# Side-chain swaps in a nanobody against ribosomal protein bS16

The target, bacterial small ribosomal subunit protein bS16: MVKLRLMRMGKTKQPTYRVVAADSRSPRNGRFIEIVGHYNPRTEPSEITIDNDKAVAWLQKGAQPTEVVEKLLKISGAWEQFTGAAS

The starting nanobody, numbered sequentially along its chain: QVQLVETGGGLVQAGGSLRLSCVASGGDSSIYLMGWFRQAPGKERDFVAGIDWIAGTTYYQDSVKGRFTISRDNAKNTVYLQMNSLKPEDTAVYYCKAESYSIGLPGKRYKVWGRGTLVTVSS

Here is the predicted structure of the unmutated complex.
């Protein structure tokens, strides 16, 4: 099963994140299939950069986003693109 | 429109404590990050502390770590800044900032600032 999840990057006191597609059996900070985006809460403004087309393609294949990633997809617009804008 | 209102500023002696509050109201926007900045006279606005509703991350400027604590009320769009062991160099106008997105306009993100609240720390 493929998940869309955060991969923590950066130093302990300076977290940044990648949004990745990964096999659910892979370690959280281990091997991943594809980078889908980036999240850095520390910049001004915060960096939320999602490749919406990649994200939607994974969702259409049945990838399951974590709750945290789902929030990022809602902010970027990928979630609405996937669901058809909440008809 | 989202509006931010800061409260809790005032005059306090060095070594004292204050608790700032920032309440967000109005608009259809969903807030995902809030923070505190401060501006002393003649200086640029400096980051103090931030908190998000995404990963639950808190982060602080080095000069305030261990003295200031940011927290939030999950049921409301409200953040607090507990300021302990205050020093005269903490004197500034403290501004609340929020980042939000519109549920009706996905992909659009907004930044809002409060009016500020003055904190004066006397020696």
């Amino acid at each position: 099963m493929v998940k869309l999840r955060l991969m923590r990057m950066g130093k302990t006191k300076q977290p940044t994140y990648r949004v990745v597609a990964a096999d659910s059996r892979s370690p959280r900070n281990g091997r991943f299939i594809e980078i889908v985006g980036h999240y850095n809460p520390r910049t001004e403004p915060s960096e939320i950069t999602i490749d919406n087309d990649k994200a939607v393609a994974w969702l259409q294949k049945g990838a399951q986003p974590t709750e945290v990633v789902e929030k990022l997809l809602k902010i970027s617009g990928a979630w609405e693109q996937f669901t058809g804008a909440a008809s | 429109q989202v509006q931010l209102v800061e409260t809790g500023g005032g005059l306090v002696q060095a070594g004292g404590s204050l608790r700032l509050s920032c309440v967000a109201s109005g608009g259809d926007s969903s807030i995902y990050l809030m923070g505190w900045f401060r501006q002393a006279p003649g200086k640029e606005r400096d980051f103090v502390a931030g908190i998000d509703w995404i990963a639950g991350t808190t982060y602080y400027q080095d000069s305030v770590k261990g003295r200031f604590t940011i927290s939030r009320d999950n049921a409301k769009n409200t953040v607090y800044l507990q300021m302990n062991s205050l020093k005269p160099e903490d004197t500034a106008v403290y501004y609340c900032k929020a980042e939000s997105y519109s549920i009706g306009l996905p992909g659009k993100r907004y930044k809002v600032w409060g009016r500020g609240t003055l904190v004066t720390v006397s020696s």

All structures and binding outcomes here are computed predictions, and none comes from an experiment.

## G107F and K111H

Both swaps fall in the nanobody's CDR3. Gly107 forms a backbone-to-backbone hydrogen bond with target Ile75, and Lys111 forms a salt bridge with target Glu44.

This variant is probably far looser than the baseline, here the starting design, which stays in place. It has no reliable modelled position on the target. Phenylalanine may crowd a close backbone approach, and the mostly neutral histidine is a poor salt-bridge partner, but the two effects cannot be separated.

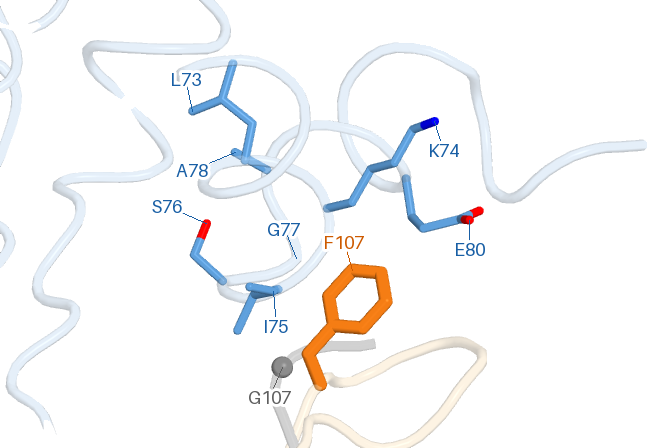
G107F near target Lys74, Ile75, Ser76 and Gly77, with the variant overlaid on the earlier pose (old side chain gray, new one orange, target blue). In every panel, a dashed line is a polar contact in that particular model; a bond that most other predictions lack is treated as absent in the text.

## L33V and P106A

Leu33 in CDR1 rests against target Pro41, and Pro106 in CDR3 against target Glu80.

With these swaps, the predicted interaction is undermined and the baseline stands. The variant's placement is uncertain. Both replacements offer less nonpolar surface, and losing proline may also make CDR3 more flexible.

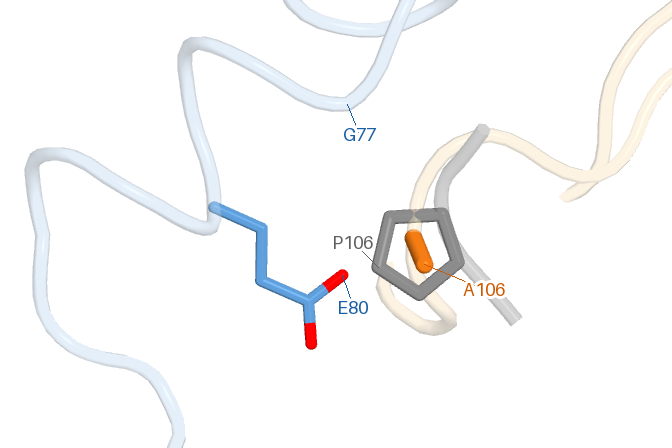
P106A with target Gly77 and Glu80.

## Y32H and K97L

Tyr32 in CDR1 lies against target Ile48 and Ile75. Lys97 in CDR3 runs alongside target Glu44 and forms a salt bridge with it.

The mutant should bind much less avidly than the baseline and is dropped. No dependable binding arrangement emerges. Histidine covers the isoleucines less well in principle, and leucine cannot pair with a charge, so either swap could be responsible.

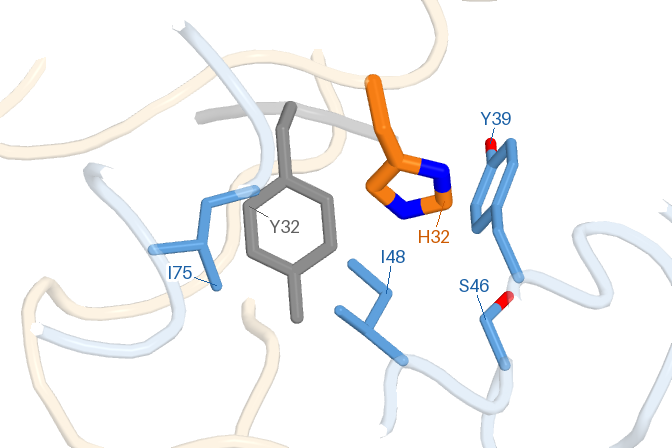
Y32H with target Tyr39, Ser46, Ile48 and Ile75.

## L33Y and W53E

Leu33 contacts target Pro41, while Trp53 in CDR2 hydrogen-bonds through its backbone to target Lys71.

This pair is probably looser than the baseline and is set aside. The modelled docking is too uncertain to assign contacts. Glutamate might seem suited to a neighbouring lysine, but the original bond uses the backbone, and the tryptophan ring may help hold that backbone in place.

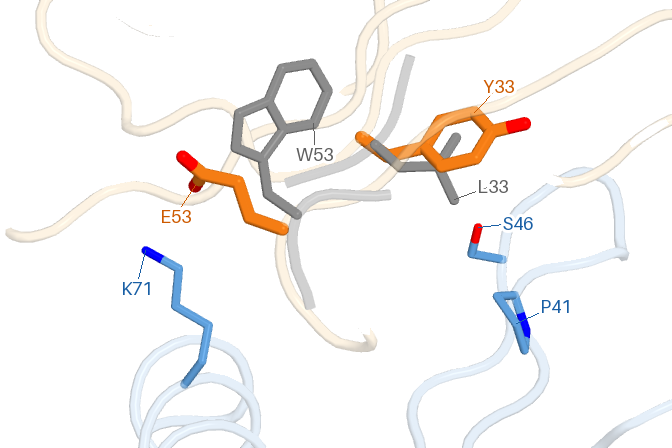
L33Y and W53E with target Pro41, Ser46 and Lys71.

## Y32E and Y101F

Both tyrosines meet target Ile75. Tyr32 also touches target Ile48, and Tyr101 in CDR3 touches target Lys74.

Together the swaps severely undermine the predicted interaction, so neither is kept. The complex is poorly defined. Y101F removes only a hydroxyl, whereas Y32E puts a charge against nonpolar side chains, making it the likelier, though unproven, cause.

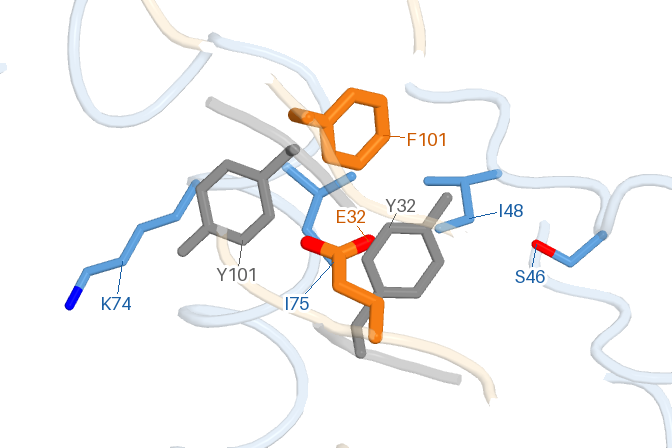
Y101F and Y32E, overlaid on the earlier pose, with target Ser46, Ile48, Lys74 and Ile75.

## E99Q

Glu99 in CDR3 sits against target Pro45 and Ser46, hydrogen-bonding to the serine's backbone and side chain. It also lies near the like charge of target Glu44.

The E99Q mutant should bind less avidly than the baseline, so glutamate stays. Gln99 keeps only the bond to the serine backbone. Nanobody Arg109 trades its bond to that backbone for one to the backbone of target Ile48, and nanobody Thr57 and Tyr59 lose hydrogen bonds to target Tyr17 and Pro41, respectively. The carboxylate's fit at target Ser46 apparently outweighs the repulsion nearby.

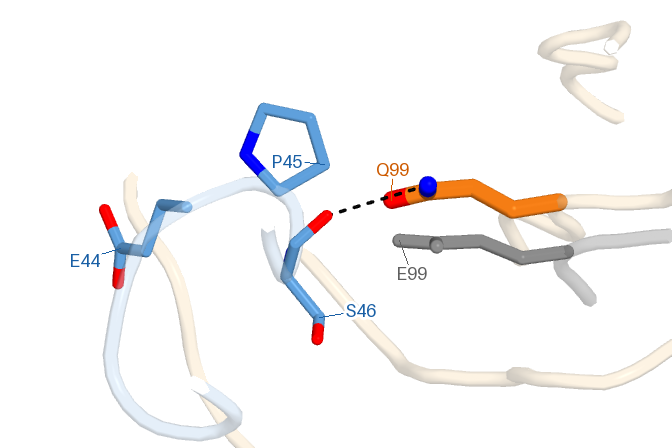
E99Q with target Glu44, Pro45 and Ser46.

## K97R and P106I

Lys97 supplies a salt bridge to target Glu44, and Pro106 touches target Glu80.

This variant is probably far looser than the baseline and is discarded. It finds no well-defined place on the target. Arginine preserves the charge but changes its shape and reach, while isoleucine stays nonpolar but lacks proline's backbone constraint. Conserving general character may not be enough at one or both sites.

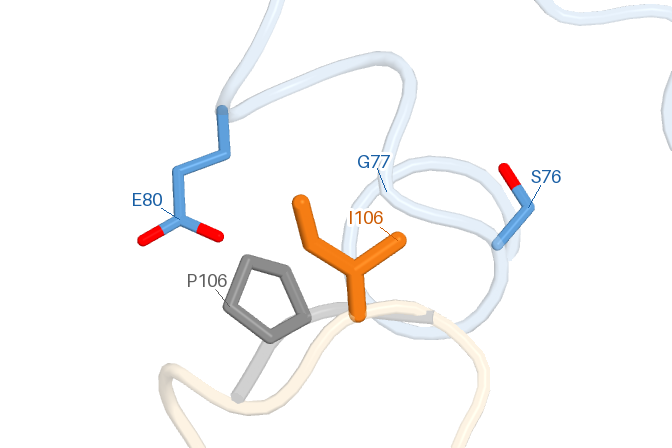
P106I with target Ser76, Gly77 and Glu80.

## D52L and G107E

Asp52 in CDR2 hydrogen-bonds to target Tyr39, and the Gly107 backbone bonds to that of target Ile75.

These swaps greatly weaken the predicted interaction, and the baseline is unchanged. The variant cannot be positioned with confidence. Leucine's side chain forms no hydrogen bonds, and glutamate, like phenylalanine earlier, may be too bulky for the glycine site.

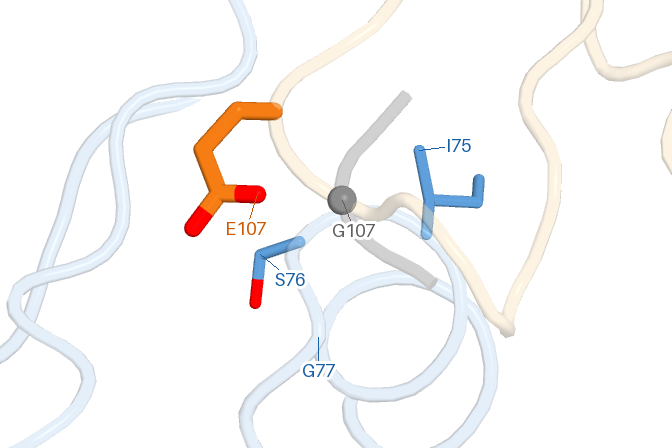
G107E, overlaid on the earlier pose, with target Ile75, Ser76 and Gly77.

## A55L and K111Y

Ala55 in CDR2 touches target Tyr17, and Lys111 pairs with target Glu44.

The mutant should bind far more avidly and becomes the new baseline. Leu55 reaches beyond target Tyr17 to Tyr39 and Val68, while Tyr111 gives up the salt bridge and settles against target Pro45. Nanobody Arg109 gains a bond to the backbone of target Ile48. Leu33 loses its packing with target Pro41, and the Thr57 and Tyr59 hydrogen bonds disappear. Added nonpolar contact plausibly more than repays these losses, although neither swap can take the credit alone.

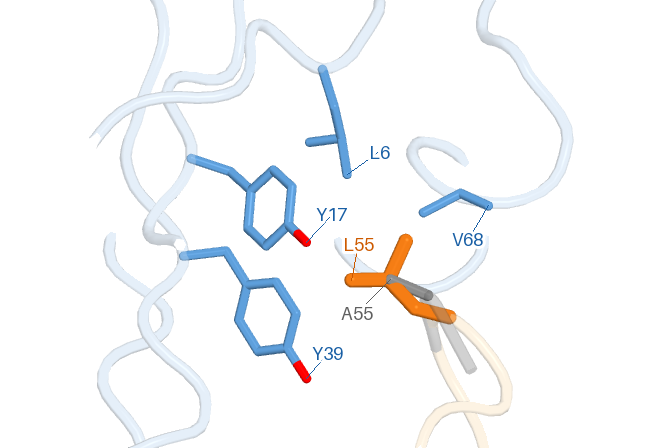
A55L with target Leu6, Tyr17, Tyr39 and Val68.

## I103L

Ile103 in CDR3 only grazes target Glu80.

I103L is probably tighter than the baseline and is carried forward. Leu103 makes no lasting contact with the target, but nanobody Arg109 now lies against target Ile48. The benefit may be indirect: moving the side-chain branch away from the backbone could let CDR3 settle differently.

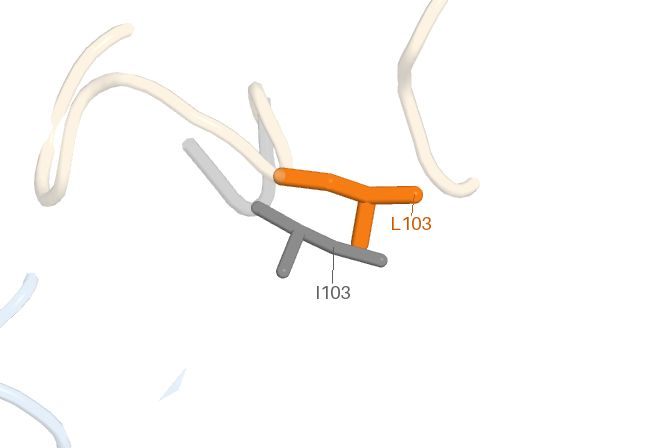
I103L, with no target residue close enough to draw.

## Y59D and E99Q

Tyr59 in CDR2 leans on target Pro41, and Glu99 engages target Pro45 and Ser46.

With this pair, the predicted interaction is strongly undermined, and the baseline holds. Asp59 gains a salt bridge to target Arg42 but gives up the proline contact. Gln99 again loses the bond to the serine side chain. Nanobody Leu55 exchanges target Val68 for Pro41, and Arg109 loses its packing with target Ile48. An exposed salt bridge seems poor compensation, though E99Q is already unfavorable alone and the cost of Y59D is unclear.

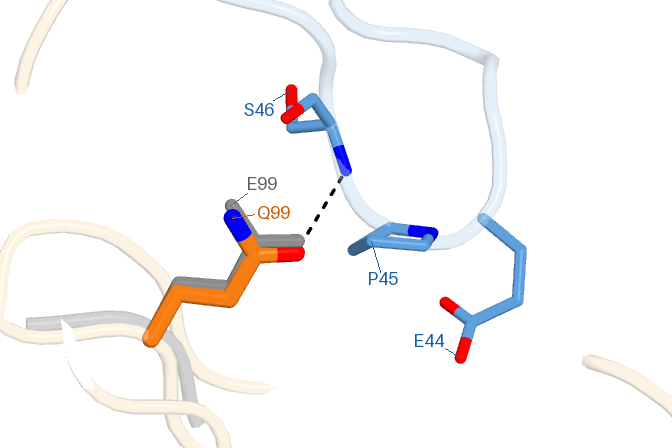
E99Q with target Glu44, Pro45 and Ser46.

## E99L and G107D

Glu99 hydrogen-bonds to target Ser46. In the present baseline, Gly107 just brushes target Ile75, Ser76 and Gly77.

This mutant should bind much less avidly and is not kept. Its docking is unresolved. Leucine cannot reproduce the glutamate's hydrogen bonds, and aspartate may crowd the target or strain a turn that needs glycine.

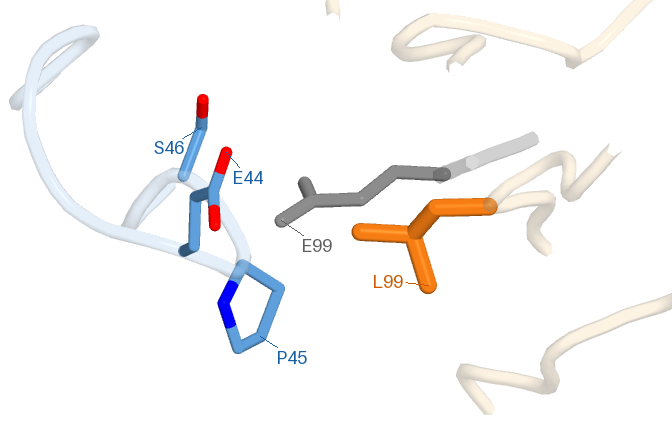
E99L with target Glu44, Pro45 and Ser46.

## L55A and Y111A

Leu55 contacts target Tyr17, Tyr39 and Val68, while Tyr111 covers target Pro45.

The double alanine variant is probably far looser than the baseline, so both larger residues stay. Ala55 reaches only target Tyr17, and Ala111 makes no persistent contact. Nanobody Phe37 loses touch with target Glu44, and Arg109 loses its bond to target Ile48. Several starting contacts return (nanobody Leu33, Thr57 and Tyr59 with target Pro41, Tyr17 and Arg42, respectively), but they apparently cannot compensate. This supports the value of bulk at 55, 111 or both.

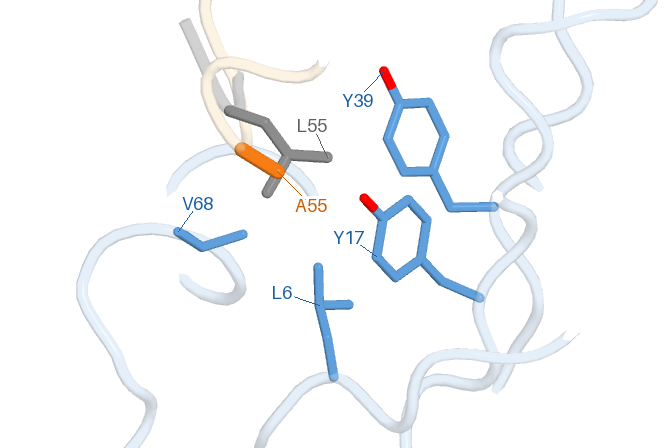
L55A with target Leu6, Tyr17, Tyr39 and Val68.

## I54T and R109K

Ile54 in CDR2 nestles among target Tyr39, Leu72 and Ile75. Arg109 in CDR3 lies against target Ile48 and Ile75 and bonds to the Ile48 backbone.

The swaps sharply reduce predicted binding, and both are dropped. No trustworthy complex is obtained. Threonine brings a hydroxyl into nonpolar surroundings, and lysine lacks arginine's flat, hydrogen-bonding end group. Either could weaken the hold around target Ile75.

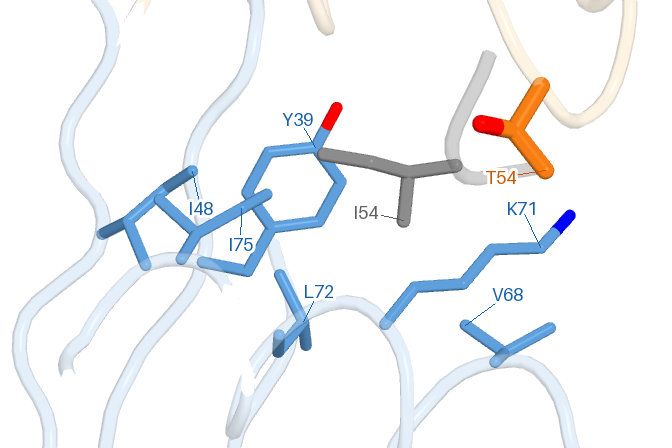
I54T, overlaid on the earlier pose, with target Tyr39, Ile48, Leu72 and Ile75.

## S100A

Ser100 in CDR3 has no consistent contact with the target.

The S100A mutant should bind less avidly than the baseline, so serine stays. Ala100 is likewise out of contact, and nanobody Asp52 loses its bond to target Tyr39. The serine hydroxyl may support the loop's shape, but the contacts do not establish a cause.

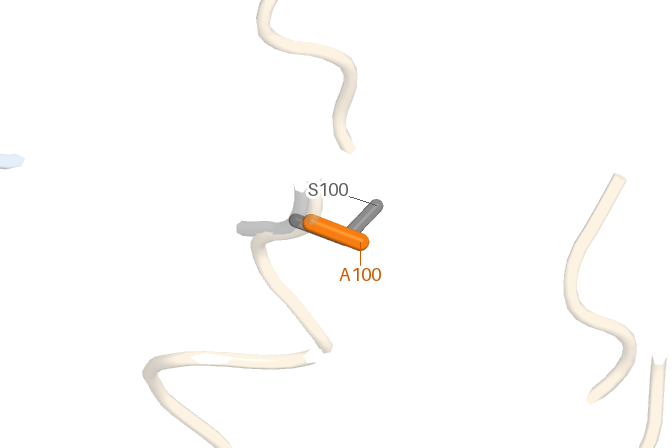
S100A, with no target residue close enough to draw.

## Y32Q

Tyr32 spans target Ile48 and Ile75.

Y32Q is probably far looser than the baseline, which is retained. The variant has no credible modelled position, as in the variants carrying histidine or glutamate here. This time the swap stands alone, suggesting that the isoleucines need a broad ring that smaller, more polar side chains cannot replace.

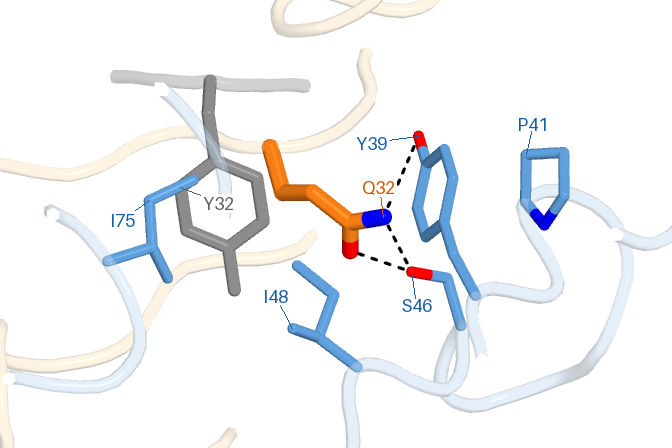
Y32Q with target Tyr39, Pro41, Ser46, Ile48 and Ile75.

## L33Y and T57A

Leu33 now only skims target Pro41 and Ser46, and Thr57 in CDR2 has no stable target contact.

With these swaps, the predicted interaction is reinforced, and the variant becomes the baseline. Tyr33 lightly touches target Ser46, and Ala57 remains out of contact. These contacts do not explain the gain. Nanobody Asp52 loses its bond to target Tyr39, so that bond seems dispensable. The earlier setback with L33Y may therefore reflect W53E or the different baseline.

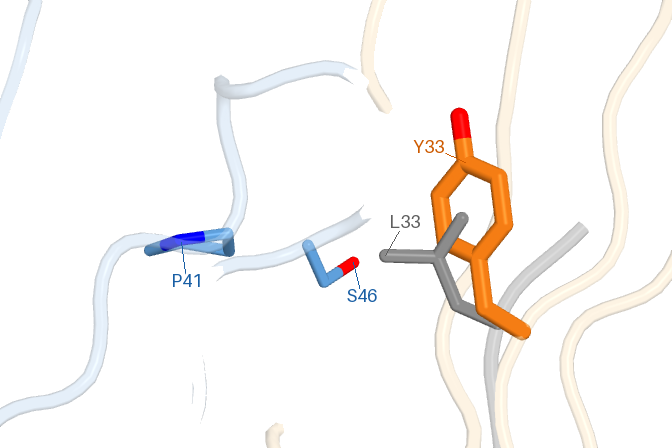
L33Y with target Pro41 and Ser46.

## What the predictions favor against bS16

The best design carries L33Y, A55L, T57A, I103L and K111Y. It has a confidently modelled interface and is predicted to bind far better than the start.

Its sequence: QVQLVETGGGLVQAGGSLRLSCVASGGDSSIYYMGWFRQAPGKERDFVAGIDWILGATYYQDSVKGRFTISRDNAKNTVYLQMNSLKPEDTAVYYCKAESYSLGLPGKRYYVWGRGTLVTVSS

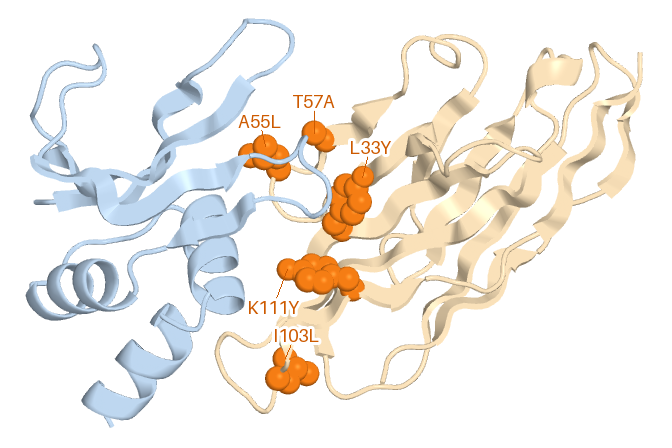
The final complex, with the target pale blue, the nanobody pale orange and the side chains that differ from the start as orange spheres.

The predictions favor broad coverage of the target's nonpolar surface. Nanobody Tyr32 and Arg109 cover target Ile48 and Ile75, with Tyr101 against target Lys74 and Ile75. Aliphatic side chains at nanobody positions 54 and 55 fill the patch formed by target Tyr17, Tyr39, Val68, Leu72 and Ile75. At its edge, the Trp53 backbone bonds to target Lys71.

The target loop from Pro41 to Ser46 appears to suit a mixture: aromatic rings at nanobody positions 59 and 111 against its prolines, Lys97 and framework Phe37 against its Glu44, and Glu99 bonded to its Ser46. Within CDR3, the predictions favor Ser100 and Leu103 despite their lack of target contact. Pro106 and Gly107 also seem worth keeping, although they are only ever changed alongside other residues.

The clearest things to avoid are smaller polar residues at nanobody position 32, removing the carboxylate at 99, and trimming 55 and 111 together. Trading packing for a salt bridge also looks unpromising on this surface.